# Nanobody design against a RanBP2-type domain

The target is a RanBP2-type domain-containing protein from Halobacteriales.

Target sequence: MSVRLTTDGSSPADARRVVIDADDPTARWRWRCPNRHCDWEPTNNHVWCATCASLHGVDPEYWELVDTKTGERVPWGSIELR

Starting nanobody, numbered sequentially along the chain: QVQLVESGGGSVQAGGSLRLSCAASGNIDSIDIFGWFRQAPGKEREGVAALIQEDGNGYYADSVKGRFTVSLDNAKNTVYLQMNSLKPEDTALYYCAADEINYGGSSSPGGDLEYWGQGTQVTVSA

In silico complex, binder last:
């Protein structure tokens, strides 16, 4: 799996995008919900984590994913699924 | 640091089963993920299965779901890949891999898991 961070030739206001290959199963091993689970699913404008949904007292809805390589939280708006 | 040694590969006819083992040693307390990967001749290496320490769950590529099971024996620090209903398409060199929470990932070249075994061959004949 690889994630490409790109800055194209547009203005500086075009923030970097993280491109995640949804067909690569290892993408979910790197990019996880904030509780580090792999079984998140995109919804309209955010993500939902099935494991969090099964846990008592845990909010399963998130607007970001965690990059387990760096520990960074990346906003969902910066992520492009392909 | 972390050493991974695979075993259990071999030749089997289609429909058969094999269990691969990956013995982990070294500074393994901070390992977040154990992964199994495979590479067939002329193809890119692909992820097969992973076990995530945080939730204890196994995660699988679609091509192996229902046939392969990953598990961990904590007493032996050994990760297993049980492969059932094997097909000729499963023929490949299988690698065990692992990565640490945050520390290994931030410094790993190429964006892949940090620690890799040498691989064990699985050959499935028709």
């Amino acid at each position: 799996m690889s994630v490409r961070l790109t800055t194209d030739g547009s203005s500086p206001a075009d923030a970097r995008r993280v491109v995640i290959d949804a067909d690569d199963p290892t993408a979910r091993w790197r990019w996880r919900c904030p509780n580090r689970h792999c079984d998140w699913e995109p919804t309209n404008n955010h993500v939902w984590c099935a494991t969090c949904a099964s846990l008592h007292g845990v909010d399963p809805e998130y607007w970001e994913l965690v990059d387990t390589k760096t520990g960074e939280r990346v906003p969902w708006g910066s992520i492009e699924l392909r | 640091q972390v050493q991974l040694v695979e075993s259990g590969g071999g030749s089997v006819q289609a429909g058969g089963s094999l269990r691969l083992s990956c013995a982990a040693s070294g500074n393994i307390d901070s390992i977040d993920i154990f992964g199994w990967f495979r590479q067939a001749p002329g193809k890119e290496r692909e992820g097969v299965a992973a076990l995530i320490q945080e939730d204890g769950n196994g995660y699988y590529a679609d091509s192996v779901k229902g046939r392969f099971t990953v598990s961990l024996d904590n007493a032996k620090n050994t990760v297993y890949l049980q492969m059932n209903s094997l097909k000729p398409e499963d023929t490949a060199l299988y690698y065990c891999a692992a990565d640490e929470i945050n520390y290994g990932g931030s410094s790993s070249p190429g964006g892949d898991l940090e620690y890799w075994g040498q691989g064990t061959q699985v050959t499935v004949s028709a």

All structures and binding outcomes here come from computation, and none has been measured.

## CDR2 and CDR3 along the target's loops

True or false: relative to the starting design, the binder replacement Tyr59Val is predicted to favor binding?

Result: False; it is predicted to disfavor binding. Tyr59, in CDR2, rests against target Cys38, and with valine the binder has no reliable placement. The shorter side chain may cover too little of that loop. The starting design remains the incumbent, the best so far.

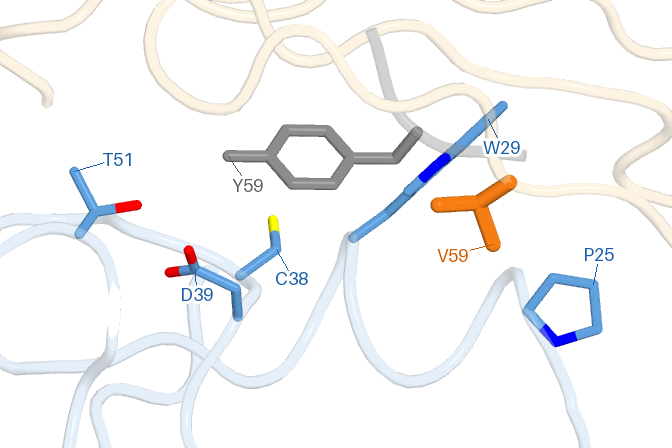
Tyr59Val near target Trp29, Cys38, Asp39 and Thr51, with the old side chain gray, the new one orange and target residues blue. Throughout, dashed lines are the polar contacts of just the one model drawn; the description keeps to bonds found in a majority of the models.

How is Ile52Gln+Asp99Tyr expected to fare against the incumbent?

Result: It fares worse. Binder Ile52 lies against target Arg32 and Cys38, while binder Asp99 forms a salt bridge with target Lys69. The variant's position is uncertain. Losing either the nonpolar contact or the charge pair could be responsible.

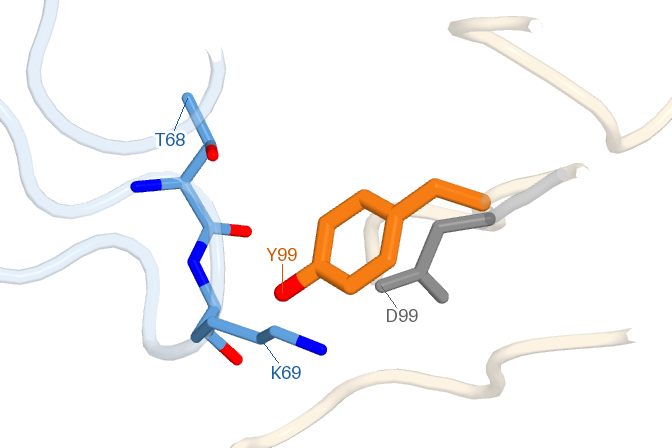
Asp99Tyr overlaid on the incumbent's pose, beside target Thr68 and Lys69.

Does Tyr59Glu+Ile101Tyr improve predicted binding?

Result: No, it is a regression. The ring beside target Cys38 becomes an acid, and the isoleucine against target Arg36 becomes a bulkier aromatic. No dependable complex emerges, and the two effects cannot be separated.

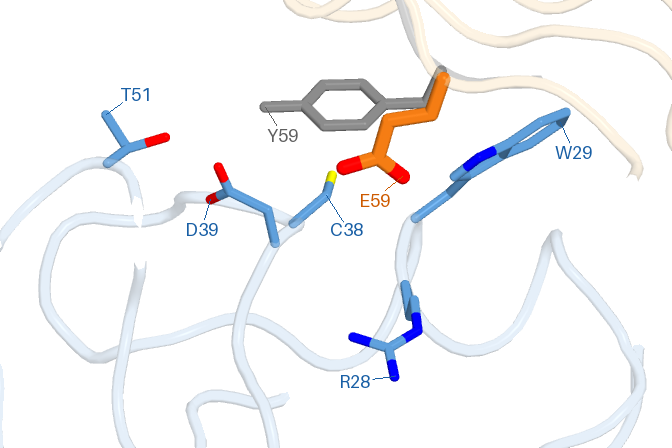
Tyr59Glu overlaid on the incumbent's pose, near target Trp29, Cys38, Asp39 and Thr51.

Does Asn57Ile+Asn102Gly sacrifice predicted binding strength?

Result: No, predicted strength improves, and both replacements enter the incumbent. Binder position 57 stays peripheral, grazing target Thr51 and now His37. Gly102 gives up asparagine's hydrogen bond to target Arg36 and lightly touches target Thr68 and Lys69.

Elsewhere, binder Tyr59 gains a hydrogen bond to target Thr51, while binder Ile52 and Asp55 lose their packing against target Arg32 and His37, respectively. Glycine's flexibility may let the interface resettle, though neither replacement is tested alone.

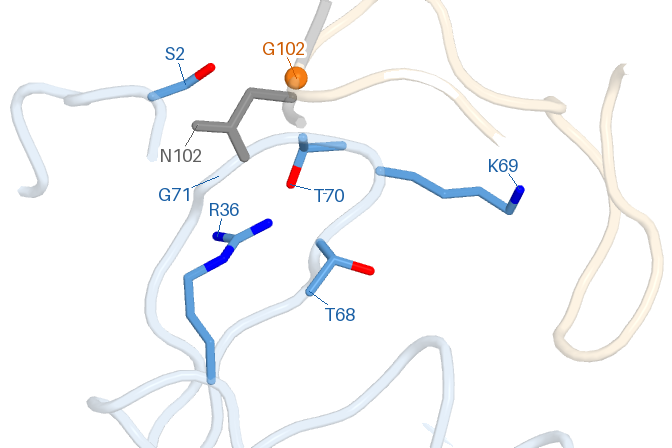
Asn102Gly with target Arg36, Thr68, Lys69 and Thr70.

## The Trp29 helix and its surroundings

Rank Ile33Phe+Asp112Tyr against the incumbent: which is predicted to bind more strongly?

Result: The incumbent, by a wide margin. Ile33, in CDR1, packs against target Trp29, and binder Asp112 only brushes target Lys69. With both aromatics, the binder cannot be placed with confidence. Crowding at the tryptophan is one possible cause, and losing a negative charge near the lysine is another.

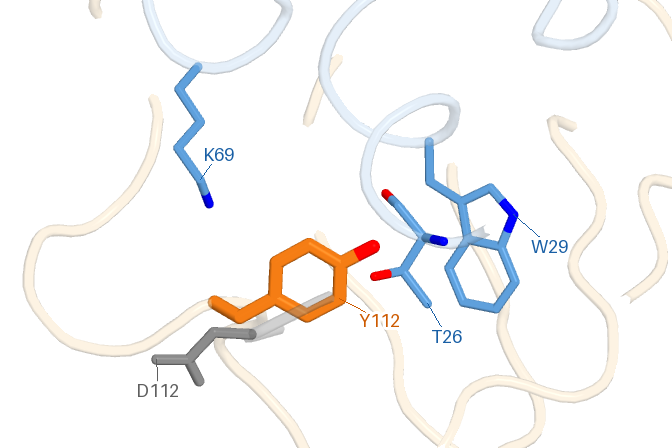
Asp112Tyr overlaid on the incumbent's pose, near target Thr26, Trp29 and Lys69.

True or false: relative to the incumbent, Ser108Glu is predicted to favor binding?

Result: False; predicted binding weakens. The CDR3 serine skims target Arg30 and Lys69, whereas glutamate makes a backbone hydrogen bond with that arginine but no salt bridge. Binder Phe37 loses its packing against target Thr26, and binder Tyr59 its bond to target Thr51. These losses plausibly outweigh the gain.

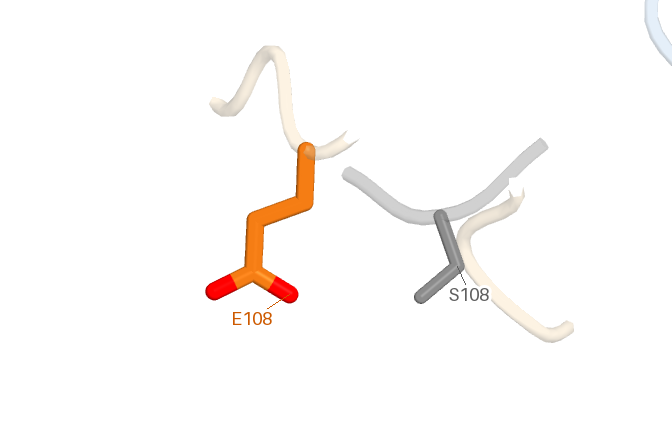
Ser108Glu with the incumbent overlaid on the new pose and no target residue near enough to draw.

How does Tyr59Pro fare in the prediction, compared with the incumbent?

Result: It fares far worse. Tyrosine spans target His37, Cys38 and Asp39 and hydrogen-bonds to target Thr51. Proline instead meets target Arg28, Trp29 and Cys38, with a backbone hydrogen bond to the tryptophan. Binder Ile52 and Glu54 also gain contacts with target Arg32 and Arg36, respectively. The new contacts apparently cannot replace the ring and hydroxyl, a reading that also fits the valine and glutamate variants.

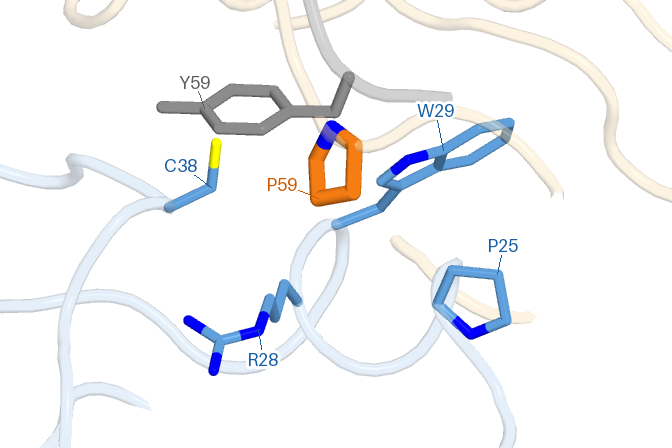
Tyr59Pro near target Pro25, Arg28, Trp29 and Cys38, with the incumbent overlaid on the new pose.

Does Gly35Tyr+Gly111Ile represent an improvement in computed binding?

Result: No, a regression. Binder Tyr35 packs against target Trp29, which glycine hardly reaches, and binder Tyr59 joins it there while losing its bond to target Thr51. Binder Ile33 and Phe37 both lose the tryptophan, suggesting that the added ring displaces existing partners. In CDR3, Ile111 gives up glycine's backbone hydrogen bond to target Thr26 and finds no lasting contact.

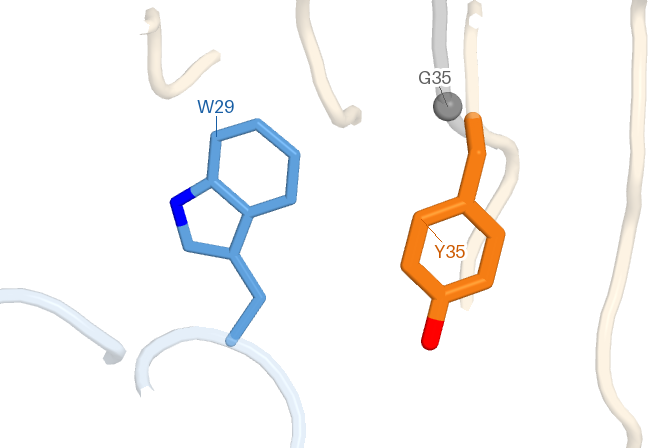
Gly35Tyr beside target Trp29.

Does Ile33Pro sacrifice modelled binding strength?

Result: Yes, a great deal of it. Isoleucine offers target Trp29 a branched, nonpolar surface, and the proline variant has no convincing bound arrangement. Proline reaches less far and constrains the backbone, either of which could spoil the fit of CDR1.

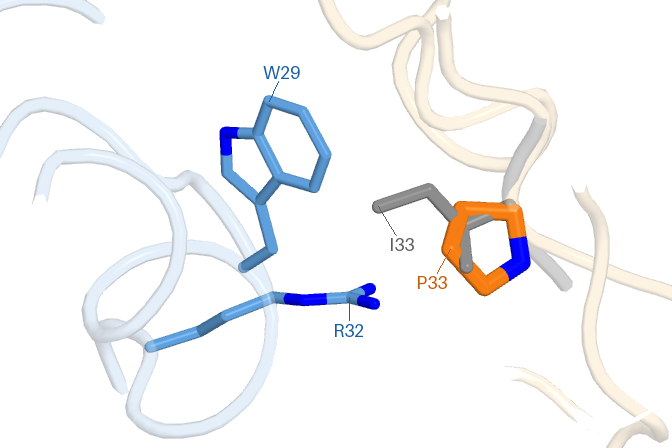
Ile33Pro overlaid on the incumbent's pose, near target Trp29 and Arg32.

## CDR3 and the neighboring binder loops

Which is expected to bind more strongly, Gly102Tyr+Ser107Asp or the incumbent?

Result: The incumbent. Binder Gly102 lightly touches target Thr68 and Lys69, but tyrosine keeps no consistent contact. Binder position 107 has none before or after. The hydrogen bond from binder Tyr59 to target Thr51 disappears again, so the cost may be indirect.

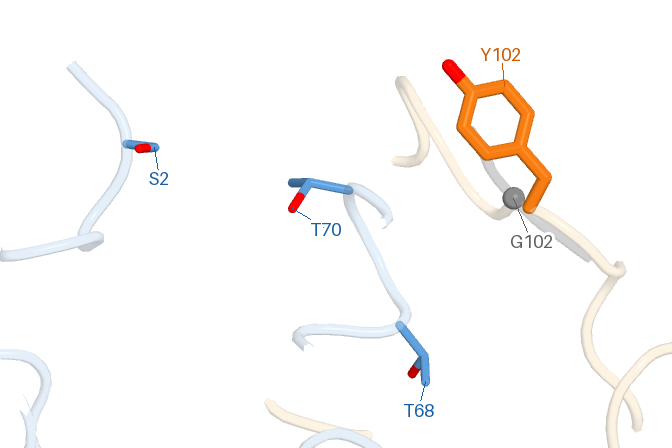
Gly102Tyr with target Ser2, Thr68 and Thr70.

True or false: Ile33Tyr+Tyr103Asn is predicted to favor binding relative to the incumbent?

Result: False; it is predicted to disfavor binding heavily. Binder Ile33 and Tyr103 rest on target Trp29 and Thr70, respectively, and the variant has no trustworthy placement. All three variants at position 33 do much worse, suggesting a site shaped for isoleucine, although only proline is tested alone.

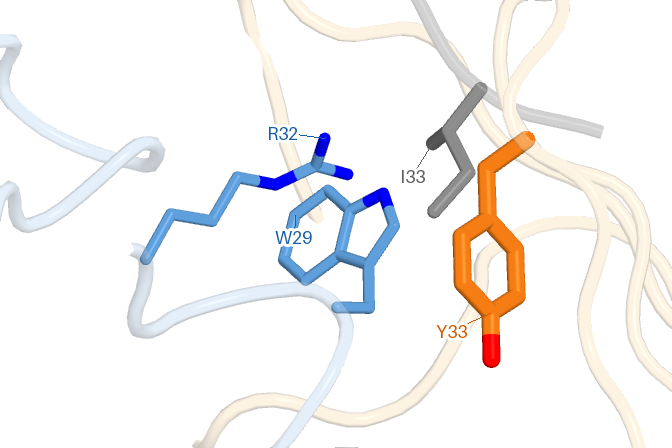
Ile33Tyr beside target Trp29 and Arg32.

How is Ser106Glu expected to fare against the incumbent?

Result: It fares worse. Serine grazes target Lys69, yet glutamate forms no stable contact despite its complementary charge. As with Ser108Glu, binder Phe37 parts from target Thr26 and binder Tyr59 loses its bond to target Thr51. A nearby lysine does not guarantee a salt bridge.

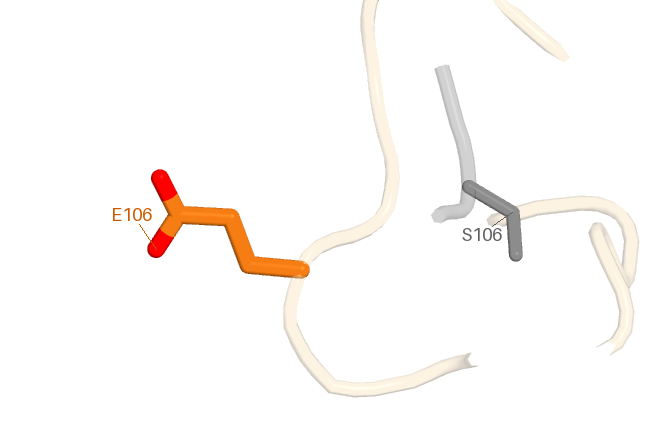
Ser106Glu with the incumbent overlaid on the new pose and no target residue within drawing range.

Is Ile52Phe an improvement in predicted binding?

Result: No, it is a large regression. Ile52, in CDR2, sits against target Cys38, and phenylalanine leaves the binding geometry unresolved. Together with the earlier glutamine variant, this suggests a preference for a compact aliphatic side chain.

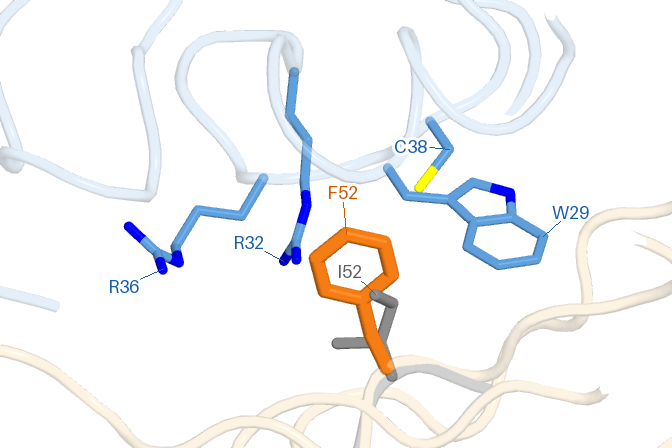
Ile52Phe overlaid on the incumbent's pose, among target Trp29, Arg32, Arg36 and Cys38.

## CDR3 between the target's helix and Lys69 loop

Does Gly102Glu+Gly111Ala sacrifice computed binding strength?

Result: Yes, severely. Binder Gly102 lies at the edge of target Thr68 and Lys69, and binder Gly111 makes a backbone hydrogen bond with target Thr26. The variant yields no reliable complex, so its contacts cannot explain the loss. Position 102 may need glycine's small size or flexibility, but either replacement could contribute.

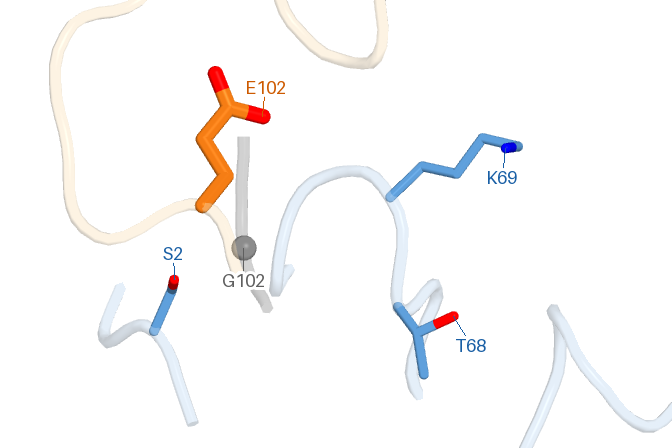
Gly102Glu overlaid on the incumbent's pose, near target Ser2, Thr68 and Lys69.

Rank Ser106Tyr+Gly111Arg against the incumbent: which has the stronger predicted binding?

Result: The variant appears stronger and becomes the incumbent. Binder position 106 trades a glancing contact with target Lys69 for a backbone hydrogen bond with target Arg30. Binder Arg111 packs against target Thr26 in place of glycine's hydrogen bond, so glycine is not essential there.

Binder Glu54 also gains a salt bridge with target Arg36, and the backbones of binder Gly102 and target Thr68 become hydrogen-bonded. The benefit may come from this wider adjustment and cannot be assigned to either replacement alone.

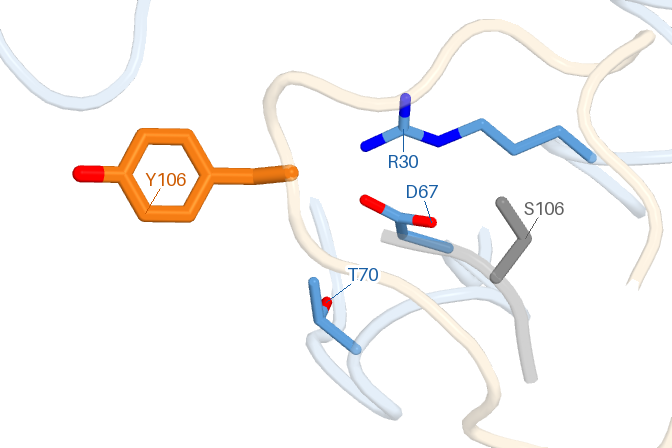
Ser106Tyr near target Arg30, Asp67 and Thr70, with the earlier binder overlaid on the new pose.

True or false: relative to the incumbent, Gly110Pro is expected to favor binding?

Result: True, and the replacement is kept. Glycine only skims target Thr26 and Arg30, whereas proline nestles against target Thr26, Ala27, Arg30 and Trp31. Its ring probably supplies nonpolar surface that suits this largely helical patch, and it may also steady CDR3.

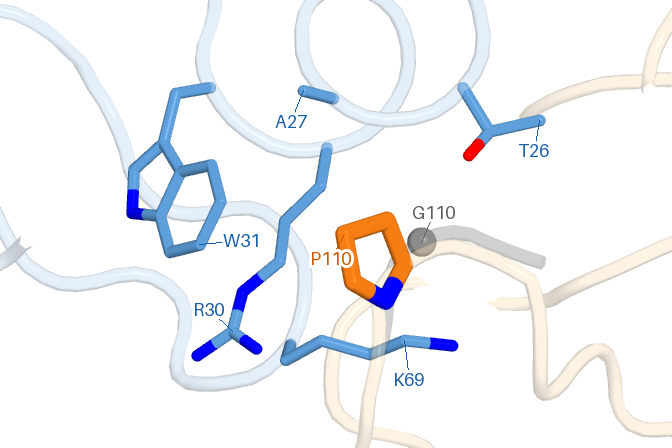
Gly110Pro with target Thr26, Ala27, Arg30 and Trp31.

## The whole interface

The best design carries Asn57Ile+Asn102Gly+Ser106Tyr+Gly110Pro+Gly111Arg. It is predicted to bind far better than the starting nanobody, and its interface is modelled with confidence.

Final sequence: QVQLVESGGGSVQAGGSLRLSCAASGNIDSIDIFGWFRQAPGKEREGVAALIQEDGIGYYADSVKGRFTVSLDNAKNTVYLQMNSLKPEDTALYYCAADEIGYGGYSSPPRDLEYWGQGTQVTVSA

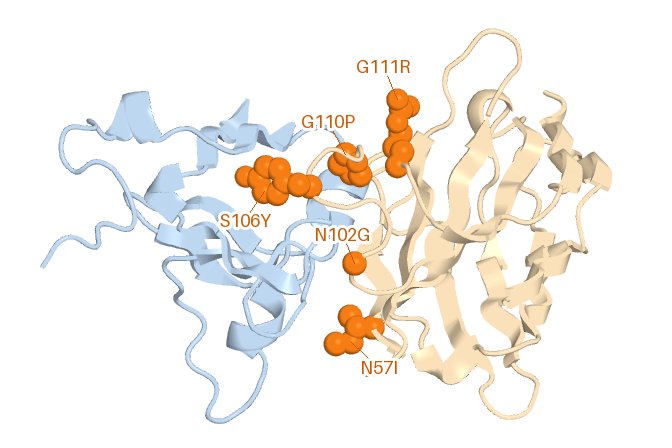
The final complex, with the target pale blue, the binder pale orange and side chains that differ from the start as orange spheres.

At the target's helix, the predictions favor closely fitted nonpolar side chains. Binder Ile33, Phe37 and Ala50 gather around target Trp29, and binder Ala61 meets target Pro25. In CDR3, Pro110 and Arg111 cover target Thr26, while binder Tyr106 and Ser108 make backbone hydrogen bonds with target Arg30.

Along the target's loops, they favor tyrosine at binder position 59, spanning target His37 to Asp39 and bonding to target Thr51. Binder Ile101 and a small, flexible Gly102 engage target Thr68. Acids suit positions where they can pair directly: binder Asp32 with target Arg32 and Arg36, binder Glu54 with target Arg36, and binder Asp99 with target Lys69.

In the binder, the predictions disfavor replacing Ile33 or Tyr59, putting phenylalanine at 52, or adding glutamate at 106 or 108. Less certainly, because the evidence comes from paired replacements, they also disfavor bulk at 35 or 102 and the loss of Asp99. New contacts appear most useful when the packing around target Trp29 and the hydrogen bond to target Thr51 survive.